# Engineering an antibody Fv against replication factor A protein 3

The starting design was an antibody Fv, a heavy variable domain (VH) paired with a light one (VL), modelled against replication factor A protein 3 from Mucorales.

Target sequence: MDKPTPRINSSLREKYIGQTVRVIGKLVSLSGDTAVLESTDNGQILVHVNGESRWGTDYIEVIGQVEPDFTLKEFKTTNLGNDFS

Starting design: VH: DVQLQESGPSLVKPSQTLSLTCSVTGDSIRYGIWSWIRKFPGNRLEYMGYVYSAEHIEYNPSLKSRISITRDTSKNQYYLDLNSVTTEDTATYYCANFYLKYWGQGTLVTVSA VL: DIVLTQSPATLSVTPGNSVSLSCRASQSVRNFLHWYQQKSHESPRLLIKFATSLESGIPSRFSGSGSGTDFTLSINSVETEDFGMYFCQQSSSFPFTFGGGTKLEIK

Co-folded model of the target and the binder:
Amino acid sequence: MDKPTPRINSSLREKYIGQTVRVIGKLVSLSGDTAVLESTDNGQILVHVNGESRWGTDYIEVIGQVEPDFTLKEFKTTNLGNDFS
Amino acid sequence: DVQLQESGPSLVKPSQTLSLTCSVTGDSIRYGIWSWIRKFPGNRLEYMGYVYSAEHIEYNPSLKSRISITRDTSKNQYYLDLNSVTTEDTATYYCANFYLKYWGQGTLVTVSA
Amino acid sequence: DIVLTQSPATLSVTPGNSVSLSCRASQSVRNFLHWYQQKSHESPRLLIKFATSLESGIPSRFSGSGSGTDFTLSINSVETEDFGMYFCQQSSSFPFTFGGGTKLEIK
């Protein structure tokens, strides 16, 4: 049985390098294969998106791997709507 | 609170390299995205680029062959180098965070023979 | 590059009156459109983010509307401290770009 994917914010990325995590954030930029999310702690996370993701709302959950430079390599996104608390 | 401060020369000769430093206090630059913007005479603003890490830097294509943005996390500073300047590079240069909420005070750089 | 066209270039107003400033994008920027004020000898100041969200500390007489390509900054009952330059900026596509600005001045 696989362990649950941890949910982290931007400040915890260093602790989870190499691991798959989930991050909730507000989409602040999406250009080409790069997105920027504002995490719940107001830190900015650069996300390397895959070409199949559909980013349709302001608030997104991203499942991805934390890279050594704190970039998140995205595996999956889930749209959370345009008003999230 | 986060504060940014530009420093560097106010006068640069054509063909030289313009080099500026942004000093950041109140937050670590290690975890964020940091920008350079310039404002030309006549109120035109240009987003020059940003740095996130050694592996993730974006430059405005109009400047790509001339611009370098780097950082030093131990000094909590990041830098702009603009090579081969001309008088058309005369502008007020700002450092700012990615959202452009926190801005430095700006530094006027004049390129003149 | 996405071009942002601001109009009018200059807007003269008597304090107490209300104004609207336009920003039109050359292609859709969704809601990734932000508004800044810049007074003489100051750095730009963020007013509105994501087309409609008022930044903390900004007076409620400022508001933003629009999505896609057509955006409006509204100032209800202009005050003397509101005079200066106003810029829109998009973060939808790199390179991020600014509008040419609207100068708000006393009539």

All structures and outcomes here came from computation rather than measurement. Residues are numbered sequentially along each chain, not by an antibody scheme, and binder residues are marked VH or VL.

In the starting model, the first VH loop met target Arg13, Glu14 and Phe70, while the second lay against target Leu46 and the stretch from Asp69 to Thr71. The third covered a strand surface around target Val28 and Val36. VL ran along target Lys26 to Ser31 and reached Trp55 and Asp58. Each variant was made from the best design so far, called the working design, and compared with it.

## VH Tyr99Thr

VH Tyr99, in the third loop, rested against target Val28, Glu38 and Gln44 and hydrogen-bonded to Glu38. The binder with threonine here was predicted to bind more avidly than the starting design, and it became the working design.

Threonine only grazed target Val28 and Gln44, so new contacts did not explain the gain. Perhaps the large ring had fitted poorly despite its hydrogen bond.

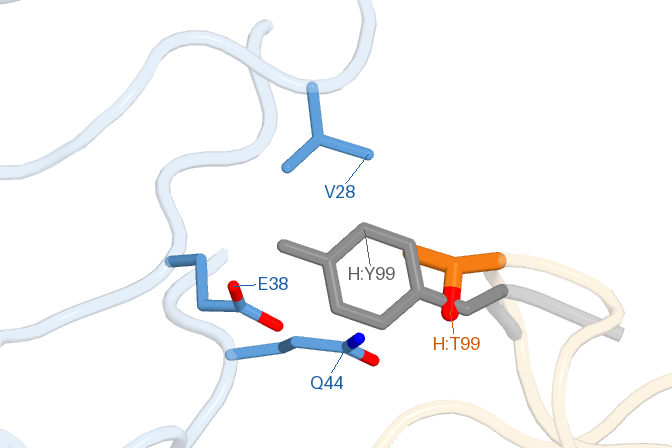
VH Tyr99Thr is shown with the old side chain in gray, the new one in orange, and target Val28, Glu38 and Gln44 in blue. Each close-up shows one of several predicted models, with close polar atoms joined by dashes; some don't hold up in repeat predictions, and the text doesn't count them.

## VL Ser92His and Phe94His

In the third VL loop, Ser92 lightly touched target Leu30 and Ser31, and the backbone of VL Phe94 hydrogen-bonded to target Ser31. The prediction for histidine at both positions was that binding held steady, and the pair was not kept.

Both histidines made only marginal contact. The backbone bond disappeared, while VH Thr99 settled against target Gln44, suggesting small or offsetting effects.

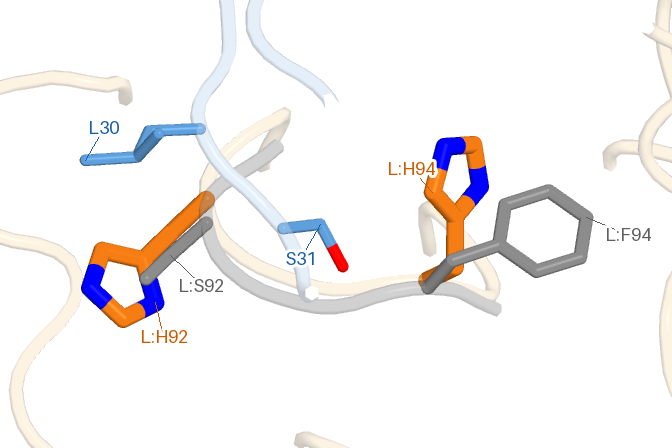
VL Ser92His and Phe94His are shown with target Leu30 and Ser31.

## VH Tyr52Phe

VH Tyr52, in the second loop, lay against target Leu46, Phe70 and Thr71 and hydrogen-bonded to Arg13 and the Phe70 backbone. Computed affinity following Tyr52Phe turned out lower, so tyrosine stayed.

Phenylalanine preserved the packing but, lacking a hydroxyl, made neither bond. Neighbouring VH Ser53 also lost its hold on target Asp69. The site appeared to need a polar group as well as a ring.

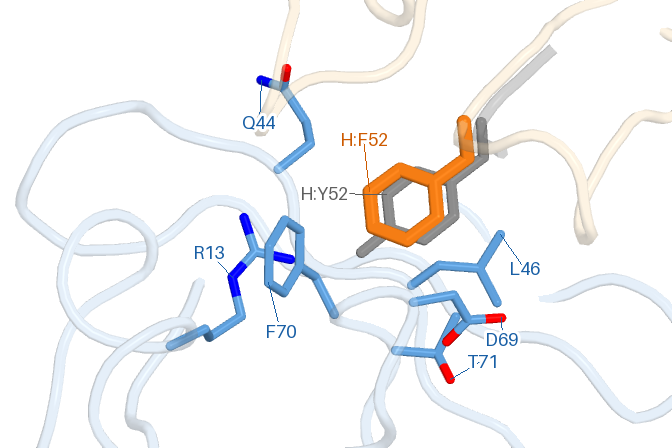
VH Tyr52Phe is shown with target Arg13, Leu46, Asp69, Phe70 and Thr71.

## VH Phe98Ile and Thr99Val

VH Phe98 covered target Val28, Ser29 and Val36, while VH Thr99 brushed Val28 and Gln44. With isoleucine and valine introduced, the modelled affinity fell, and both were discarded.

VH Ile98 contacted target Val36 and Gln44, leaving Val28 to VH Val99. A branched side chain may have covered these strands less well than a flat ring, although the two mutations were not separated.

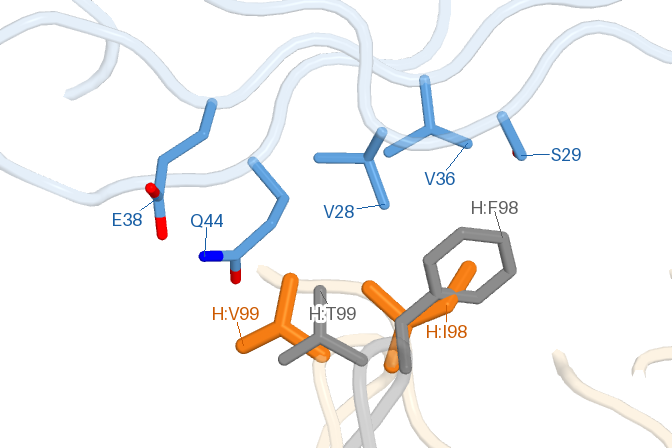
VH Phe98Ile and Thr99Val are shown with target Val28, Ser29, Val36 and Gln44.

## VH Tyr31Val and VL Arg30Phe

Both positions lay in the first loops of their chains. VH Tyr31 touched target Phe70 and hydrogen-bonded to Glu14 and, through its own backbone, to Arg13. VL Arg30 bonded to the backbone of target Trp55. The double change was predicted to hurt binding and was dropped.

Valine lost the bond to target Glu14 but kept the other contacts, and phenylalanine found no stable partner. Either mutation could have caused the decline.

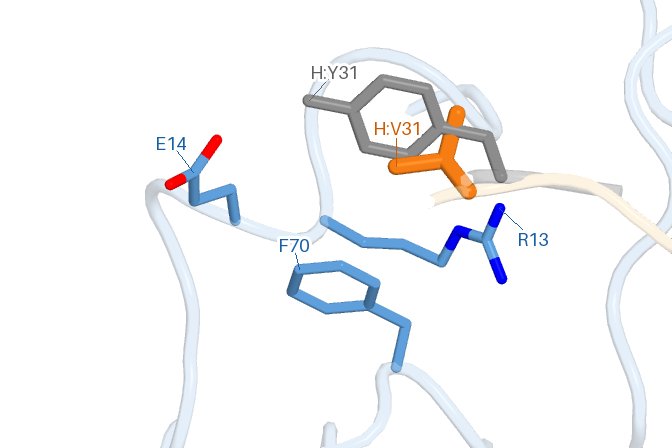
VH Tyr31Val is shown with target Arg13, Glu14 and Phe70.

## VH Tyr31Leu

VH Tyr31, still engaging target Arg13, Glu14 and Phe70, was next replaced by leucine. This variant was expected to bind about as avidly as the working design, which remained unchanged.

Leucine kept the backbone bond to target Arg13 and nestled against Ser11 and Phe70. The bond to target Glu14 therefore seemed dispensable, at least when a sizeable nonpolar side chain filled the site.

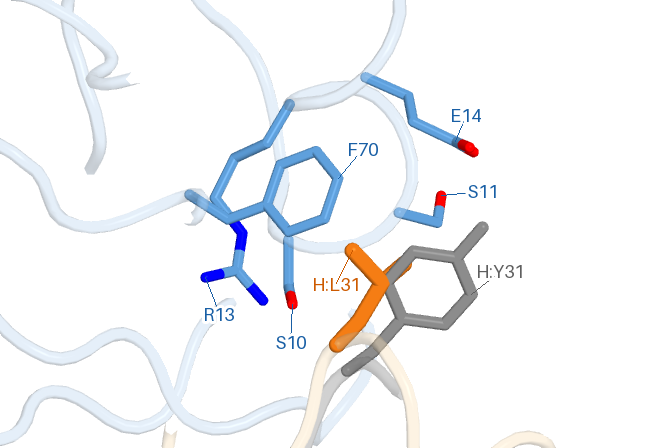
VH Tyr31Leu is shown with target Ser11, Arg13, Glu14 and Phe70.

## VH Tyr50Phe

VH Tyr50, in the second loop, made glancing contact with target Thr34 and Leu46. For Tyr50Phe, the computed result was that binding held steady, and the mutation was not adopted.

Phenylalanine had no consistent target contact, suggesting that this hydroxyl contributed little. Elsewhere, VH Glu55 approached the like-charged target Asp69 and VL Arg30 lost its bond to target Trp55, without evident net cost.

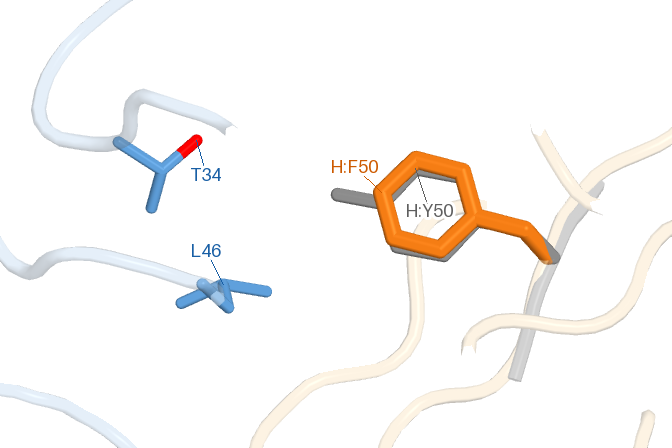
VH Tyr50Phe is shown with target Thr34 and Leu46.

## VH Phe98Tyr

This mutation added a hydroxyl to the ring lying over target Val28, Ser29 and Val36. Predicted affinity turned out essentially unchanged, and phenylalanine stayed.

Tyrosine retained the packing and added a hydrogen bond to target Ser29. Polar groups must give up water to pair with each other, and this bond may only have repaid that cost.

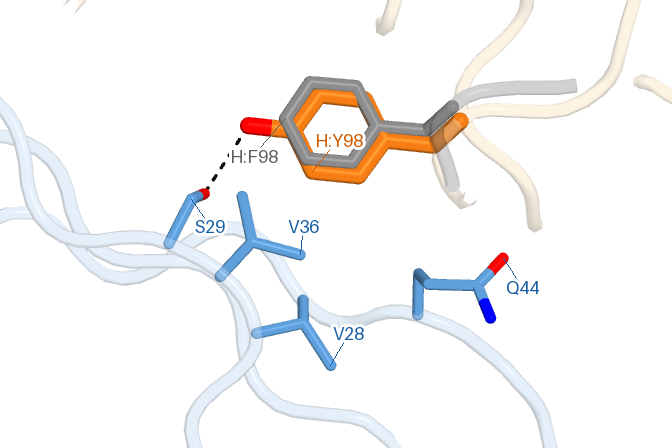
VH Phe98Tyr is shown with target Val28, Ser29 and Val36.

## VH Glu55Arg and VL Ser92Ile

VH Glu55, in the second loop, sat at the edge of target Asp69, and VL Ser92 skimmed target Leu30 and Ser31. With arginine and isoleucine introduced, the predicted affinity rose, and both entered the working design.

VH Arg55 only brushed target Pro68 and Asp69, and VL Ile92 remained peripheral, although VL Phe32 gained packing against target Val28 and Ser29. A positive charge plausibly suited the acidic patch of target Glu67 and Asp69, but either mutation could have contributed.

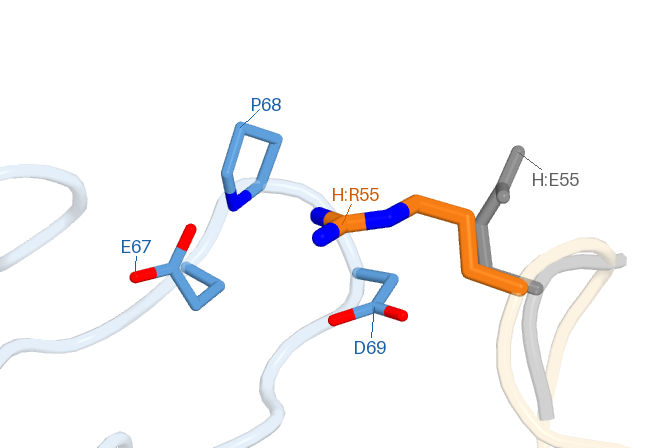
VH Glu55Arg is shown with target Glu67, Pro68 and Asp69.

## VH Tyr31Leu and VL Ser93Thr

VH Tyr31 now bonded to target Glu14 and touched Phe70, while VL Ser93, in the third loop, just reached target Ser31. The change to leucine and threonine helped predicted binding, and both were carried forward.

Leucine lay against target Phe70 and made a backbone bond to Arg13, while threonine stayed marginal. Because leucine alone had been neutral, the gain may have depended on threonine or on the altered background. The contacts did not settle which.

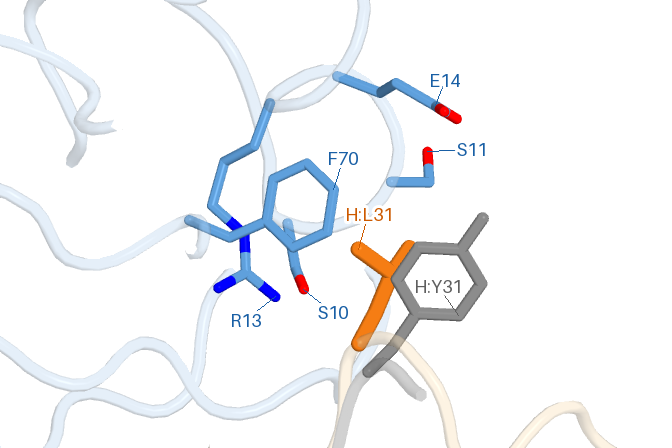
VH Tyr31Leu is shown near target Ser10, Ser11, Arg13, Glu14 and Phe70.

## VH Tyr52Phe in the Arg55 background

VH Tyr52 retained its packing and now hydrogen-bonded to target Arg13 and the backbones of both Phe70 and Thr71. Modelled affinity following Tyr52Phe turned out lower, and the variant was set aside.

The ring again kept its contacts while its hydrogen bonds vanished, and VH His56 lost its bond to target Thr71. The repeat strengthened the case for a polar group here.

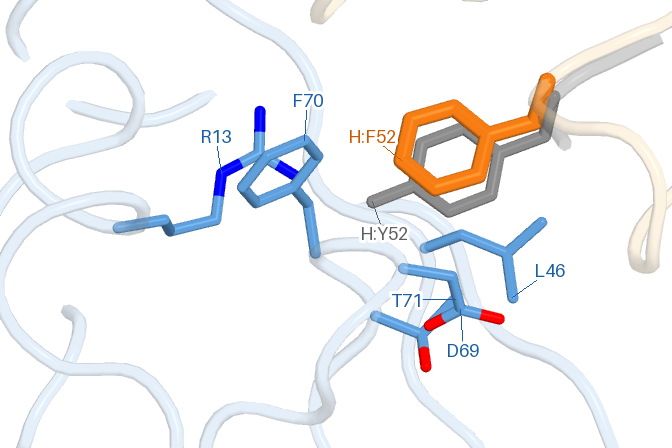
VH Tyr52Phe is shown among target Arg13, Leu46, Phe70 and Thr71.

## VH Leu31Gln and Ser53Asn

VH Leu31 contacted target Arg13 and Phe70, and VH Ser53 sat against target Asp69 and hydrogen-bonded to it. With glutamine and asparagine introduced, the computed affinity fell sharply, and neither was kept.

Glutamine preserved the leucine contacts and added a bond to target Arg13. Asparagine bonded to the backbone of target Asp69 but lost the packing, and VH His56 switched its bond from target Thr71 to His48. A disturbed second loop or a polar group beside target Phe70 might have explained the loss.

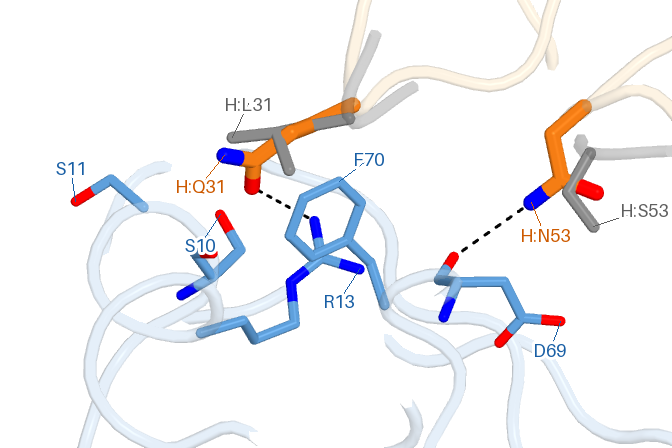
VH Leu31Gln and Ser53Asn are shown with target Arg13, Asp69 and Phe70.

## VL Asn31Arg

VL Asn31, in the first loop, hydrogen-bonded to target Asp58. The binder with arginine here was predicted to bind about as avidly as the working design and did not replace it.

Arginine formed a salt bridge with the same aspartate. The costs of dehydrating and ordering a long, charged side chain may have cancelled the added attraction.

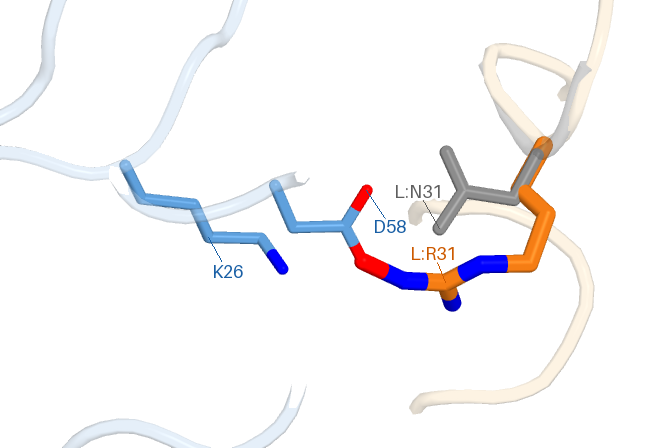
VL Asn31Arg is shown with target Lys26 and Asp58.

## VH Tyr52Phe and Arg55Ile

VH Tyr52 bonded to target Arg13, Phe70 and Thr71, whereas VH Arg55 scarcely reached target Asp69. The prediction for phenylalanine and isoleucine together was that binding deteriorated, so the working design stood.

Isoleucine packed against target Asp69, but phenylalanine made no hydrogen bonds and VH His56 lost its hold on target Thr71. Given the earlier single mutations, the missing hydroxyl probably sufficed to explain the decline.

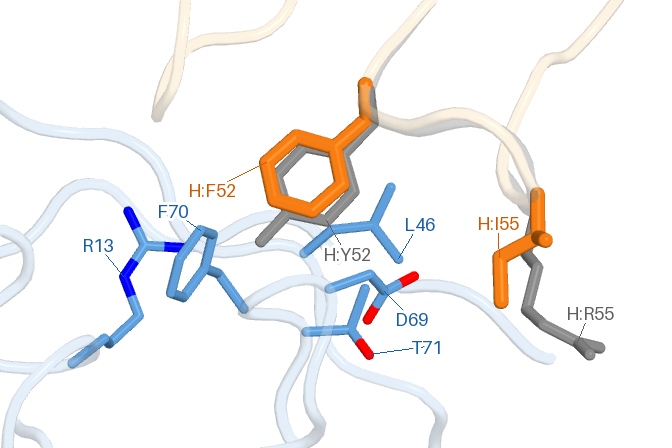
VH Tyr52Phe and Arg55Ile are shown with target Arg13, Asp69, Phe70 and Thr71.

## VL Asn31Arg and Phe32Arg

VL Asn31 bonded to target Asp58, and VL Phe32 lay across target Leu27, Val28 and Ser29. Changing both to arginine was predicted to help binding, and this variant became the working design.

Both arginines formed salt bridges with target Asp58. VL Arg32 also packed along target Leu27 and Val28 and bonded to the Leu27 backbone. Nearby, VL Ile92 gained a backbone-to-backbone bond with target Leu30, and VL Phe96 replaced VH Phe98 against target Ser29. Since Asn31Arg alone had been neutral, Phe32Arg probably made the difference, by itself or with its neighbour.

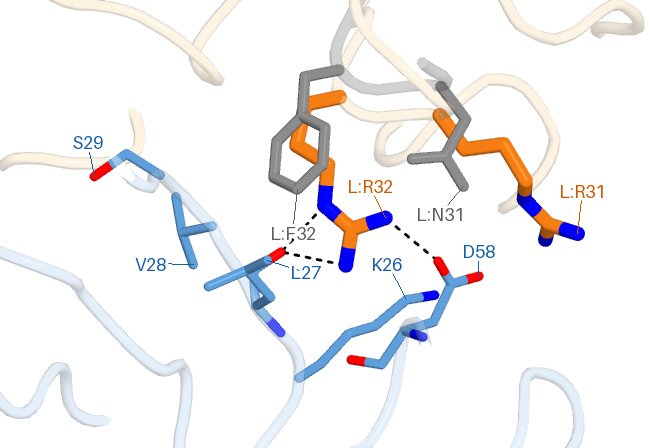
VL Asn31Arg and Phe32Arg are shown with target Leu27, Val28, Ser29 and Asp58.

## VH Thr99Ala and VL Ser53His

VH Thr99 now rested on target Gln44, and VL Ser53, in the second loop, grazed target Lys26. The variant with alanine and histidine was expected to bind about as avidly as the working design, and it was not retained.

Alanine hardly reached target Gln44, which VH Phe98 contacted instead, and histidine found no lasting partner. This fitted the idea that a small residue was enough at VH position 99.

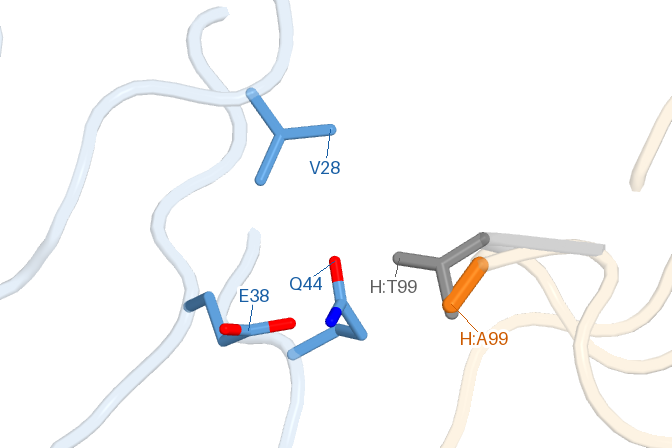
VH Thr99Ala is shown with target Val28, Glu38 and Gln44.

## VH Tyr52His

VH Tyr52 still lay against target Leu46, Phe70 and Thr71, bonding to Arg13 and the Phe70 and Thr71 backbones. For Tyr52His, the prediction was that binding held steady, and tyrosine remained.

Histidine touched target Leu46 and bonded to the Asp69 backbone. VH His56 traded its bond to target Thr71 for bonds to His48 and Asp69, while VH Arg55 lost the salt bridges it had by then formed with target Glu67 and Asp69. Unlike phenylalanine, a polar ring apparently supported an alternative network.

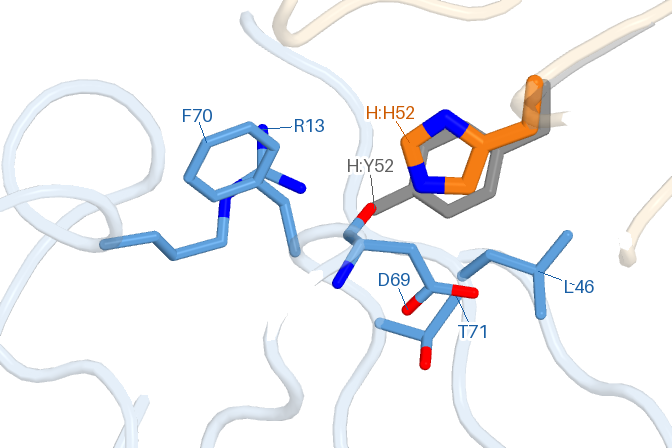
VH Tyr52His is shown with target Arg13, Leu46, Asp69, Phe70 and Thr71.

## The final design

The best design combined VH Tyr31Leu, Glu55Arg and Tyr99Thr with VL Asn31Arg, Phe32Arg, Ser92Ile and Ser93Thr. It was predicted to bind far better than the start, and its interface was modelled with confidence.

Final design: VH: DVQLQESGPSLVKPSQTLSLTCSVTGDSIRLGIWSWIRKFPGNRLEYMGYVYSARHIEYNPSLKSRISITRDTSKNQYYLDLNSVTTEDTATYYCANFTLKYWGQGTLVTVSA VL: DIVLTQSPATLSVTPGNSVSLSCRASQSVRRRLHWYQQKSHESPRLLIKFATSLESGIPSRFSGSGSGTDFTLSINSVETEDFGMYFCQQSITFPFTFGGGTKLEIK

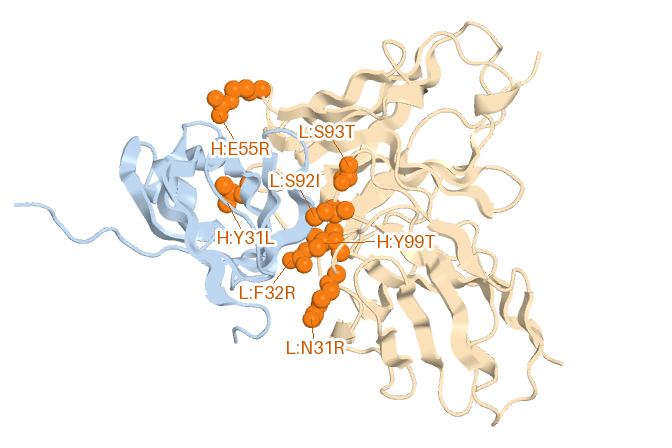
The final complex is shown with the target in pale blue, the binder in pale orange and the mutated side chains as orange spheres.

## What the target wanted from a binder

Around target Leu46 and Asp69 to Thr71, the predictions favored a ring capable of hydrogen bonding at VH position 52, either tyrosine or histidine, supported by VH Ser53 and His56. They also favored designs with positive charge facing the acidic sites: VH Arg55 near target Glu67 and Asp69, and VL Arg31 with Arg32 at target Asp58. Each of those gains came from a pair of mutations.

Over target Val28 and Val36, the favored arrangement was an aromatic residue at VH position 98 beside a small one at 99. Leucine or tyrosine at VH position 31 served against target Phe70, next to the salt bridge from VH Arg30 to target Glu14. VL completed the interface with packing and hydrogen bonds along target Lys26 to Ser31.

The predictions argued most directly against phenylalanine at VH position 52 and tyrosine at VH position 99. They also disfavored VH Phe98Ile with Thr99Val, VH Tyr31Val with VL Arg30Phe, and especially VH Leu31Gln with Ser53Asn. An added hydrogen bond or salt bridge was not in itself enough to raise predicted affinity.